# Reshaping a nanobody against a Mesorhizobium DUF4352 protein

The target is a DUF4352 domain-containing protein from Mesorhizobium. Its modelled binding site combines charged strands with proline-rich loops.

Target sequence: MMRMVRSALALLFAAAVLYAMQHTRPLYSDITSPIASSGGMNKRVEGRAFALSLDSARVARVLNIETFGKSKPYTSSGVWVVVEGEAEAKFETLGLTSGEWLSGSGVRYVLTDRVPATIEMMPGDVYQPGLPRRVLLVFEVPEDAVAGGTVVVARTKLLPLDDEIRITTDVSGKDIEPAITIRRSEERPPWTVLPQR

Starting nanobody: QVQLQESGGGLVQAGGSLRLSCAASGTTFEFDVAGWYRQAPGKEREFVATIRDDGSTIYADSVKGRFTISRDNAKNTVYLQMNSLKPEDTAVYYCAVYDRPLGGDNYWGQGTQVTVSS

Co-folded model of the target and the binder:
Amino acid sequence: MMRMVRSALALLFAAAVLYAMQHTRPLYSDITSPIASSGGMNKRVEGRAFALSLDSARVARVLNIETFGKSKPYTSSGVWVVVEGEAEAKFETLGLTSGEWLSGSGVRYVLTDRVPATIEMMPGDVYQPGLPRRVLLVFEVPEDAVAGGTVVVARTKLLPLDDEIRITTDVSGKDIEPAITIRRSEERPPWTVLPQR
Amino acid sequence: QVQLQESGGGLVQAGGSLRLSCAASGTTFEFDVAGWYRQAPGKEREFVATIRDDGSTIYADSVKGRFTISRDNAKNTVYLQMNSLKPEDTAVYYCAVYDRPLGGDNYWGQGTQVTVSS
């Protein structure tokens, strides 16, 4: 009688342990798994090393760059995507120089190299912990790559389990402006994206 | 233009206290974030503490429990109370602020020297 009760209790305890292990496994796996963090626009999305929010995503056929009182148009066989937001390092000084547009079909487009360096997309080499900075990302993509596009930002030096943030934009591909103007500023940030006329 | 001026630095013995101040001038302020950073000779600038407009604070591990960041919006001033100072706290201390209405980038002060002797 007493041995059967002890055996039954041992089986119940073992089942409870197995049940708890099954329910805790996803949390443990999340700690050791991919470092991608995802969200939508107008929200602070937190990665492990940095946070990102995007508050503007606009699409245009022509990109105008205004510097020193002069304007230069940049045409494309596709379209220009201009994204603005804010980034913040969480624990240590770091840089953010990896930026991509991920199309709805899964094709990746890197930041354009056609915008002059004086505009300083995704500022410099330094984000201080706890101190946000404005960021600018500009992409040149085919028109069919616009709808459902996601901005992907990562750190300068990629390590195993490197941190990245993905933000799905609200651009539709149907609201393509004739032009967007980016003006170089002597102040910080060194750019201003002019509002739609 | 926003200008930041740190004050309150100086020479202090280990175990002592200092209170740093960062006064902002030049425009209307509602800082979204204010913070303190420090740089010892030959080292990279390092994070000390930040305070947000909602009052939430973040501290570097090396200063937790010893340093307290605070703000007085009426005076446009941010403070760093530094207690139980160690020789390792010797550095130039910089104030920095972030304020979205002022263009959405950060502004830095010129720094104040803190020297902790043993």

All structures and outcomes here are computed predictions, unverified by experiment. Numbering is sequential along each chain and follows no antibody scheme.

Initially, the nanobody's framework residues Tyr37, Phe47 and Trp108 cover the target loop around Pro129 and Leu131, while its third binding loop, CDR3, reaches target Glu86, Arg133 and Arg134. Each design modifies the best one so far, called the parent. Replacements are always in the nanobody.

## Val33Leu + Gly104Asp

Q: What happens with a larger CDR1 side chain and an added acid in CDR3?

A: Predicted binding is greatly reduced. In the parent, Val33 rests against target Pro132, and Gly104 forms a backbone hydrogen bond with target Arg134. The variant cannot be placed reliably, so either replacement could be responsible.

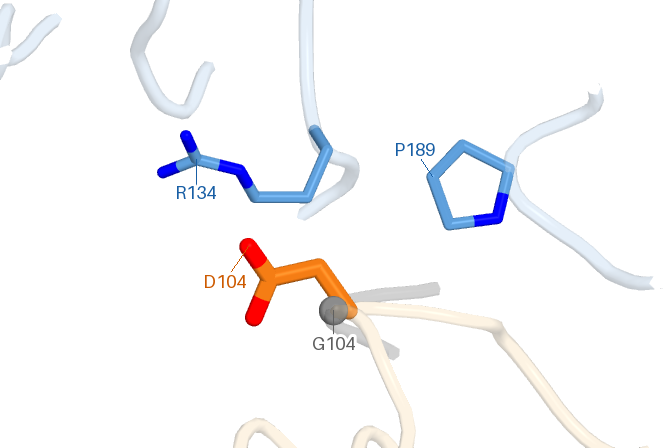
Gly104Asp overlaid on the parent's pose near target Arg134 and Pro189, with old residues gray, new ones orange and target residues blue. Throughout, dashed lines are the polar contacts of just the one model drawn; the text follows the consensus of the predictions, so the two can differ.

## Glu30Ser + Ile58Arg + Leu102Glu + Gly104Tyr

Q: How do replacements across all three binding loops fare?

A: Predicted binding is improved, and this design becomes the parent. Arg58 in CDR2 hydrogen-bonds to the backbone of target Lys90, where isoleucine had no steady contact. Tyr104 only grazes the target and loses glycine's bond to target Arg134, but binder Asp105 now bonds to that backbone. Positions 30 and 102 make no lasting contact before or after. Arginine's reach may help, though its effect is not isolated.

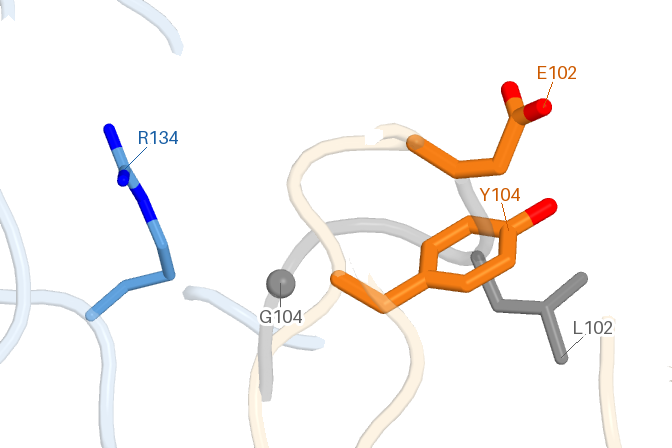
Gly104Tyr and Leu102Glu with target Arg134.

## Val33Ile + Arg100Thr + Gly103Glu + Tyr104Phe

Q: What if CDR3 becomes more negative while position 33 grows?

A: This is a much poorer predicted binder, with no dependable pose. Threonine cannot keep Arg100's salt bridge to target Glu86, one plausible cost among four changes.

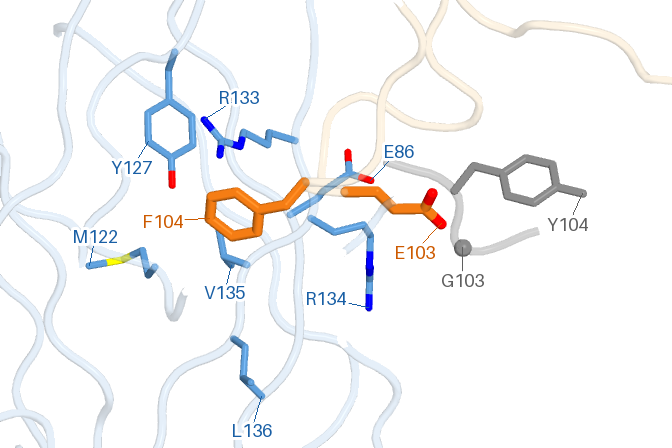
Tyr104Phe and Gly103Glu overlaid on the parent's pose, with target Glu86, Arg133 and Arg134.

## Tyr104Val + Asp105Gly

Q: What does shrinking two CDR3 neighbours do?

A: Predicted binding is essentially unchanged, and the parent stays. Valine, like tyrosine, only brushes the target. Gly105 trades aspartate's packing and its bond to target Arg134 for a backbone hydrogen bond with target Arg188, which may compensate.

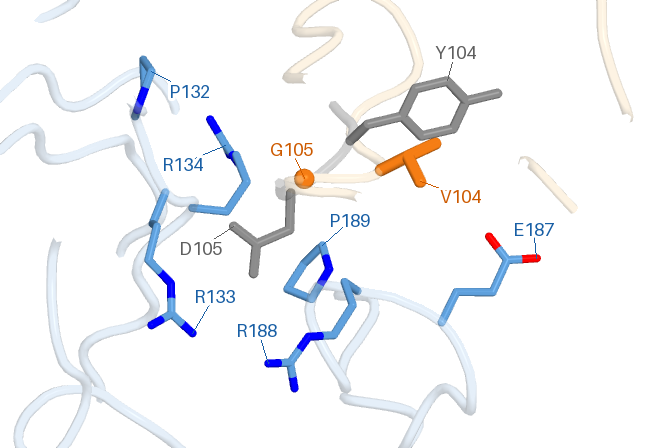
Asp105Gly and Tyr104Val with target Arg134, Arg188 and Pro189.

## Arg58Tyr + Tyr98His + Arg100Thr + Asp105Asn

Q: How does the interface respond to swapping four polar contacts?

A: Predicted binding falls sharply, and the pose becomes uncertain. The parent holds target Glu86 through a Tyr98 hydrogen bond and the Arg100 salt bridge, so replacing both may leave that acid without a partner.

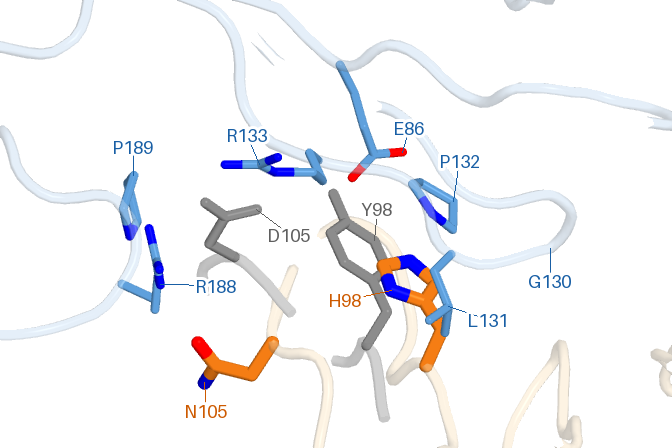
Tyr98His and Asp105Asn with target Glu86, Arg133 and Arg188.

## Val97Ile + Tyr98Ile

Q: Do two isoleucines suit the start of CDR3?

A: Predicted binding is greatly reduced, with no reliable placement. Val97 only skims target Leu131, but Tyr98 lies against target Glu86, Pro132 and Arg133. Losing its ring and hydroxyl is the likelier cause.

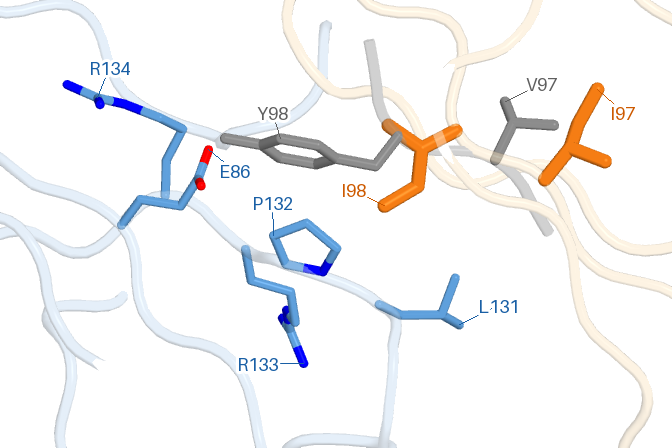
Tyr98Ile and Val97Ile with target Glu86, Leu131 and Pro132.

## Val97Thr + Tyr98Leu + Asp105Glu + Asn106Asp

Q: What follows from altering both ends of CDR3?

A: The result is a far poorer predicted binder whose contacts are unresolved. Leucine cannot supply Tyr98's hydrogen bond, and aspartate lacks the amide with which Asn106 bonds to the backbone of target Pro132. Both losses may matter.

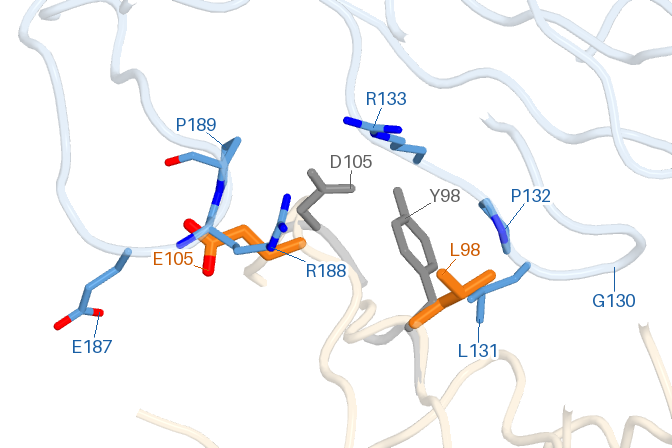
Tyr98Leu and Asp105Glu overlaid on the parent's pose, with target Pro132, Arg133 and Glu187.

## Tyr98Ser + Tyr104Phe

Q: What if one CDR3 tyrosine loses its ring and another its hydroxyl?

A: Predicted binding is reduced. Ser98 touches target Leu131 and bonds to the Pro132 backbone but no longer reaches Glu86. Binder Asp105 also loses contacts, while Phe104 grazes the target as tyrosine did. This points toward position 98.

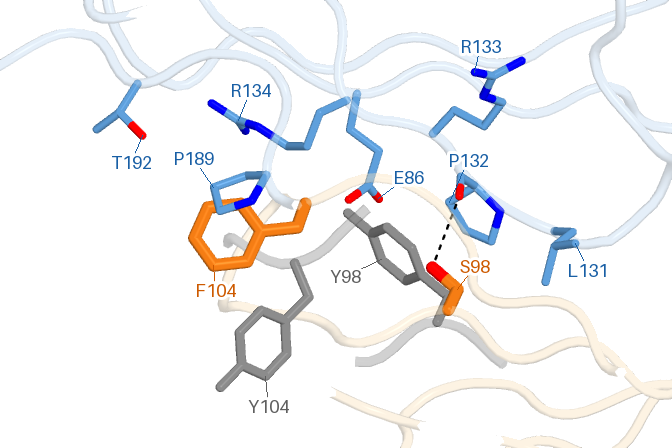
Tyr98Ser and Tyr104Phe with target Glu86, Leu131 and Pro132.

## Arg58Tyr + Ala96Leu + Val97Thr + Tyr107Phe

Q: How does a CDR2 aromatic combine with a remodelled CDR3 base?

A: Predicted binding drops steeply, and no trustworthy pose emerges. In the parent, Ala96 sits against target Leu131 and Tyr107 against target Arg188. Leucine may crowd the first contact, and Arg58's hydrogen bond is probably lost.

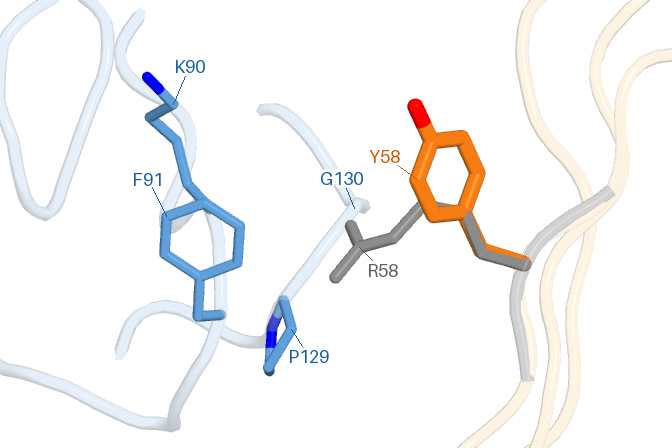
Arg58Tyr overlaid on the parent's pose, with target Lys90 and Phe91.

## Ser30Ile + Arg58Lys + Asp105Glu + Asn106His

Q: What comes of four replacements that roughly preserve charge?

A: This design is a much poorer predicted binder, lacking a settled pose. Binder Arg58, Asp105 and Asn106 all hydrogen-bond to the target's backbone in the parent, and such bonds probably depend on side-chain length and shape.

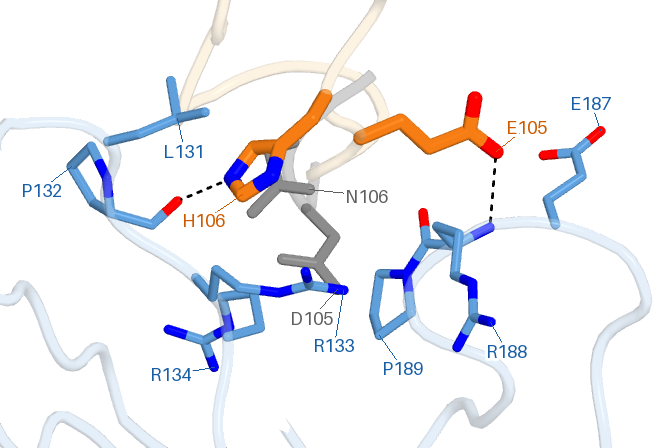
Asp105Glu and Asn106His with target Pro132, Arg134 and Glu187.

## Val97Tyr + Asn106His

Q: How do two rings fare near target Leu131?

A: Predicted binding is strongly reduced. Binder Val97 lightly touches that leucine and Asn106 nestles against it. Larger rings may not fit, although the model is too uncertain to show a clash.

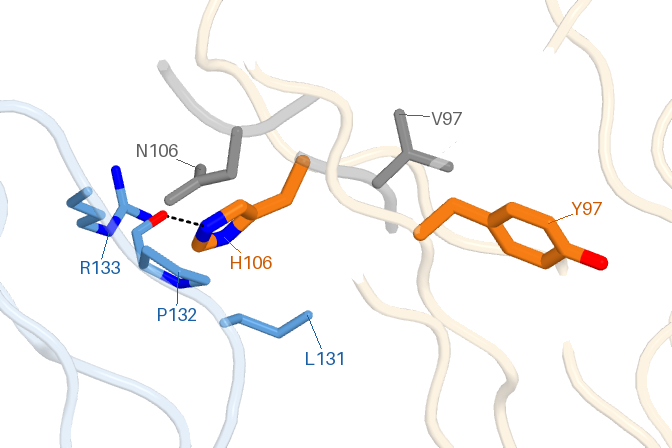
Asn106His and Val97Tyr with target Leu131, Pro132 and Arg133.

## Tyr98Met + Asn106Asp

Q: Can a flexible chain and an acid serve beside target Pro132?

A: They give a far poorer predicted binder with no clear docking position. Neither side chain normally donates a hydrogen bond, so the parent's links to target Glu86 and Pro132 are probably broken.

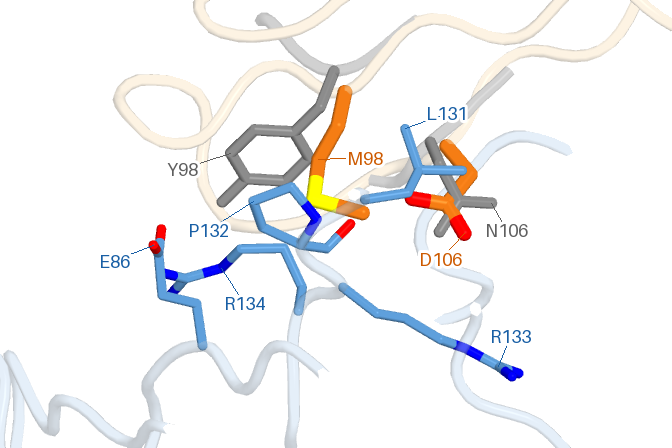
Tyr98Met and Asn106Asp overlaid on the parent's pose, with target Glu86 and Pro132.

## Val33Tyr + Arg52Lys

Q: What about a ring in CDR1 and a different base in CDR2?

A: Predicted binding is much reduced, leaving the pose undetermined. Arg52 only brushes target Glu88 in this parent, so crowding where Val33 meets target Pro132 seems the more plausible explanation.

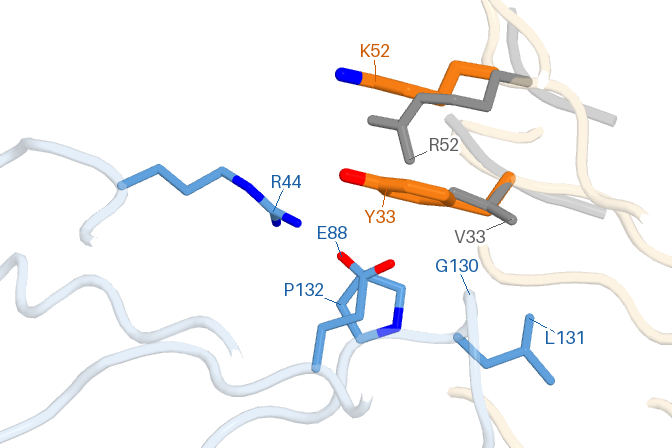
Val33Tyr and Arg52Lys with target Arg44, Glu88 and Pro132.

## Arg58Lys + Asp105Gln

Q: What do a shorter CDR2 base and a neutral CDR3 amide change?

A: This is a poorer predicted binder. Lys58 keeps the bond to target Lys90. Gln105 shifts to target Glu187 and gives up Arg133, Arg134 and Pro189, a loss that may outweigh binder Tyr104's new packing against target Arg134.

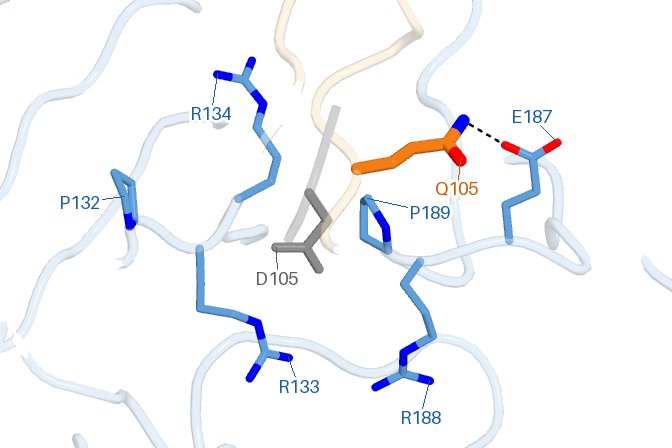
Asp105Gln with target Arg133, Glu187 and Arg188.

## Arg58Tyr + Tyr98Leu

Q: What if CDR2 gains a tyrosine and CDR3 gives one up?

A: Predicted binding is greatly reduced, without a credible pose. The side chains that bond to target Lys90 and Glu86 are both replaced, and their effects cannot be separated.

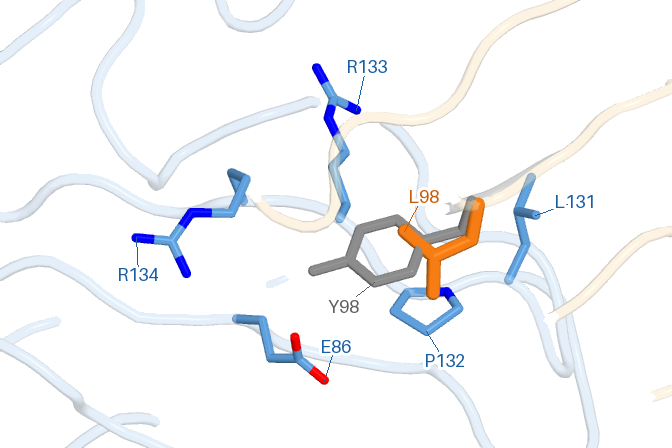
Tyr98Leu overlaid on the parent's pose, with target Glu86, Pro132 and Arg133.

## Arg52Leu + Asp105Glu

Q: How does removing a CDR2 charge pair with lengthening a CDR3 acid?

A: The pair makes a much poorer predicted binder. Leu52 loses the light contact with target Glu88. Glu105 still meets target Arg188 and Pro189 but loses the bond to Arg134 and approaches Glu187, where like charges probably repel.

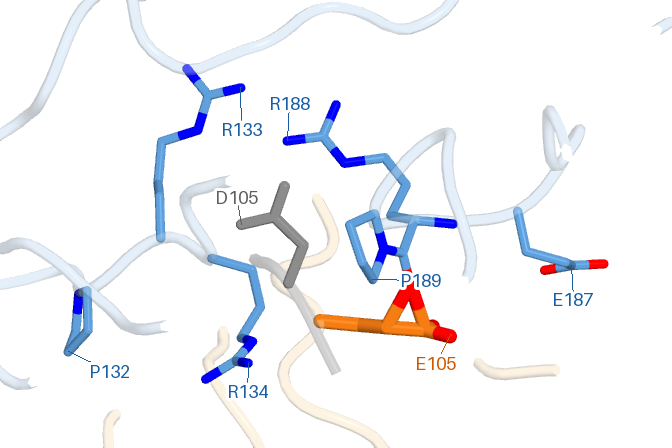
Asp105Glu with target Glu187, Arg188 and Pro189.

## Phe29Ser + Asp105Tyr

Q: What if CDR1 gives up an aromatic ring and CDR3 gains one?

A: Predicted binding is greatly improved, making this the new parent. Tyr105 exchanges aspartate's contacts for packing against target Pro189 and Pro190, whose rings suit an aromatic face. Its neighbours engage too: Gly103 forms a backbone hydrogen bond with target Arg134, and Tyr104 bonds to target Glu84 and Arg133. Position 29 has no steady contact either way, so Tyr105 is the likely, though not isolated, cause.

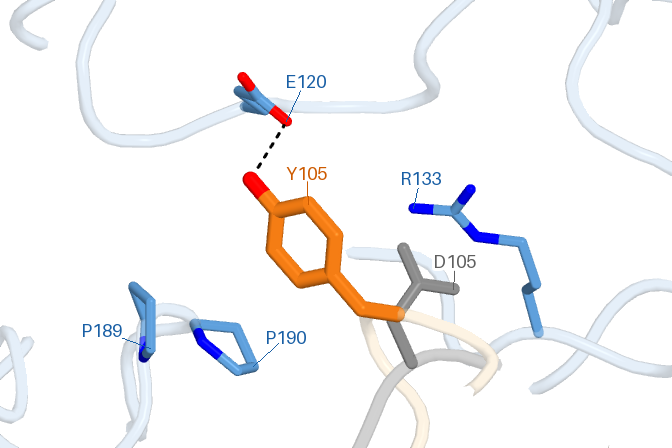
Asp105Tyr with target Pro189 and Pro190, the old binder overlaid on the new pose.

## Arg58Lys + Glu102Leu + Tyr104Gly + Tyr105Gln

Q: What happens when the adjacent tyrosines change along with positions 58 and 102?

A: Predicted binding is sharply reduced. Gly104 loses tyrosine's bond to target Glu84 and its packing against Arg134, Val135, Leu136 and Trp191. Gln105 leaves the target's prolines for Glu187 and Arg188, and binder Gly103 loses its backbone bond. Lys58 retains its bond and position 102 had little contact to lose, which implicates the tyrosines.

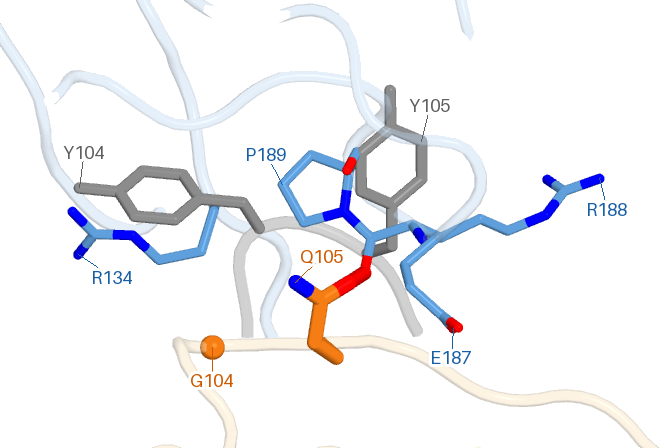
Tyr104Gly and Tyr105Gln with target Arg134, Glu187 and Arg188, the old binder overlaid on the new pose.

## What the predictions favor

The best design carries Phe29Ser + Glu30Ser + Ile58Arg + Leu102Glu + Gly104Tyr + Asp105Tyr and is a far better predicted binder than the start.

Final nanobody: QVQLQESGGGLVQAGGSLRLSCAASGTTSSFDVAGWYRQAPGKEREFVATIRDDGSTRYADSVKGRFTISRDNAKNTVYLQMNSLKPEDTAVYYCAVYDRPEGYYNYWGQGTQVTVSS

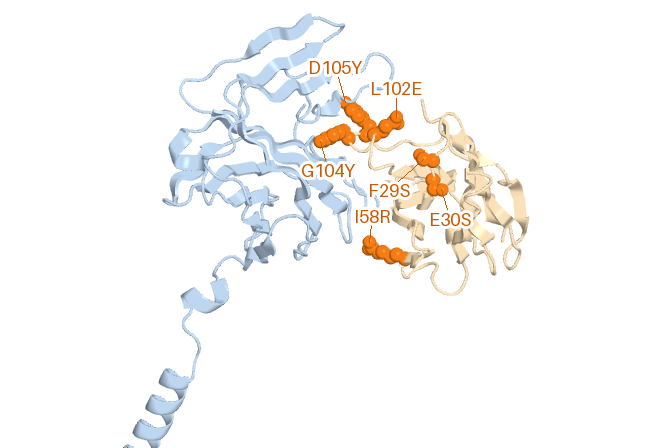
The final complex, with the target pale blue, the binder pale orange and side chains that differ from the start as orange spheres.

The predictions favor a close fit around the target loop from Gln128 to Pro132. The binder supplies framework aromatics at 37, 47 and 108 (never varied), compact Val33 and Ala96, and the hydrogen-bonding amide of Asn106.

They also favor partners for the nearby polar groups: binder Tyr98 and Arg100 for target Glu86, Arg52 for target Glu88, and a long hydrogen-bond donor at 58 for the backbone of target Lys90. In CDR3, Gly103 followed by two tyrosines extends the interface to target Glu84, Trp191 and the proline pair.

The changes to avoid, all inferred from combined replacements, are extra bulk at binder positions 33 or 96, loss of Tyr98, Arg100 or Asn106, and glutamate or glutamine at 105 beside target Glu187.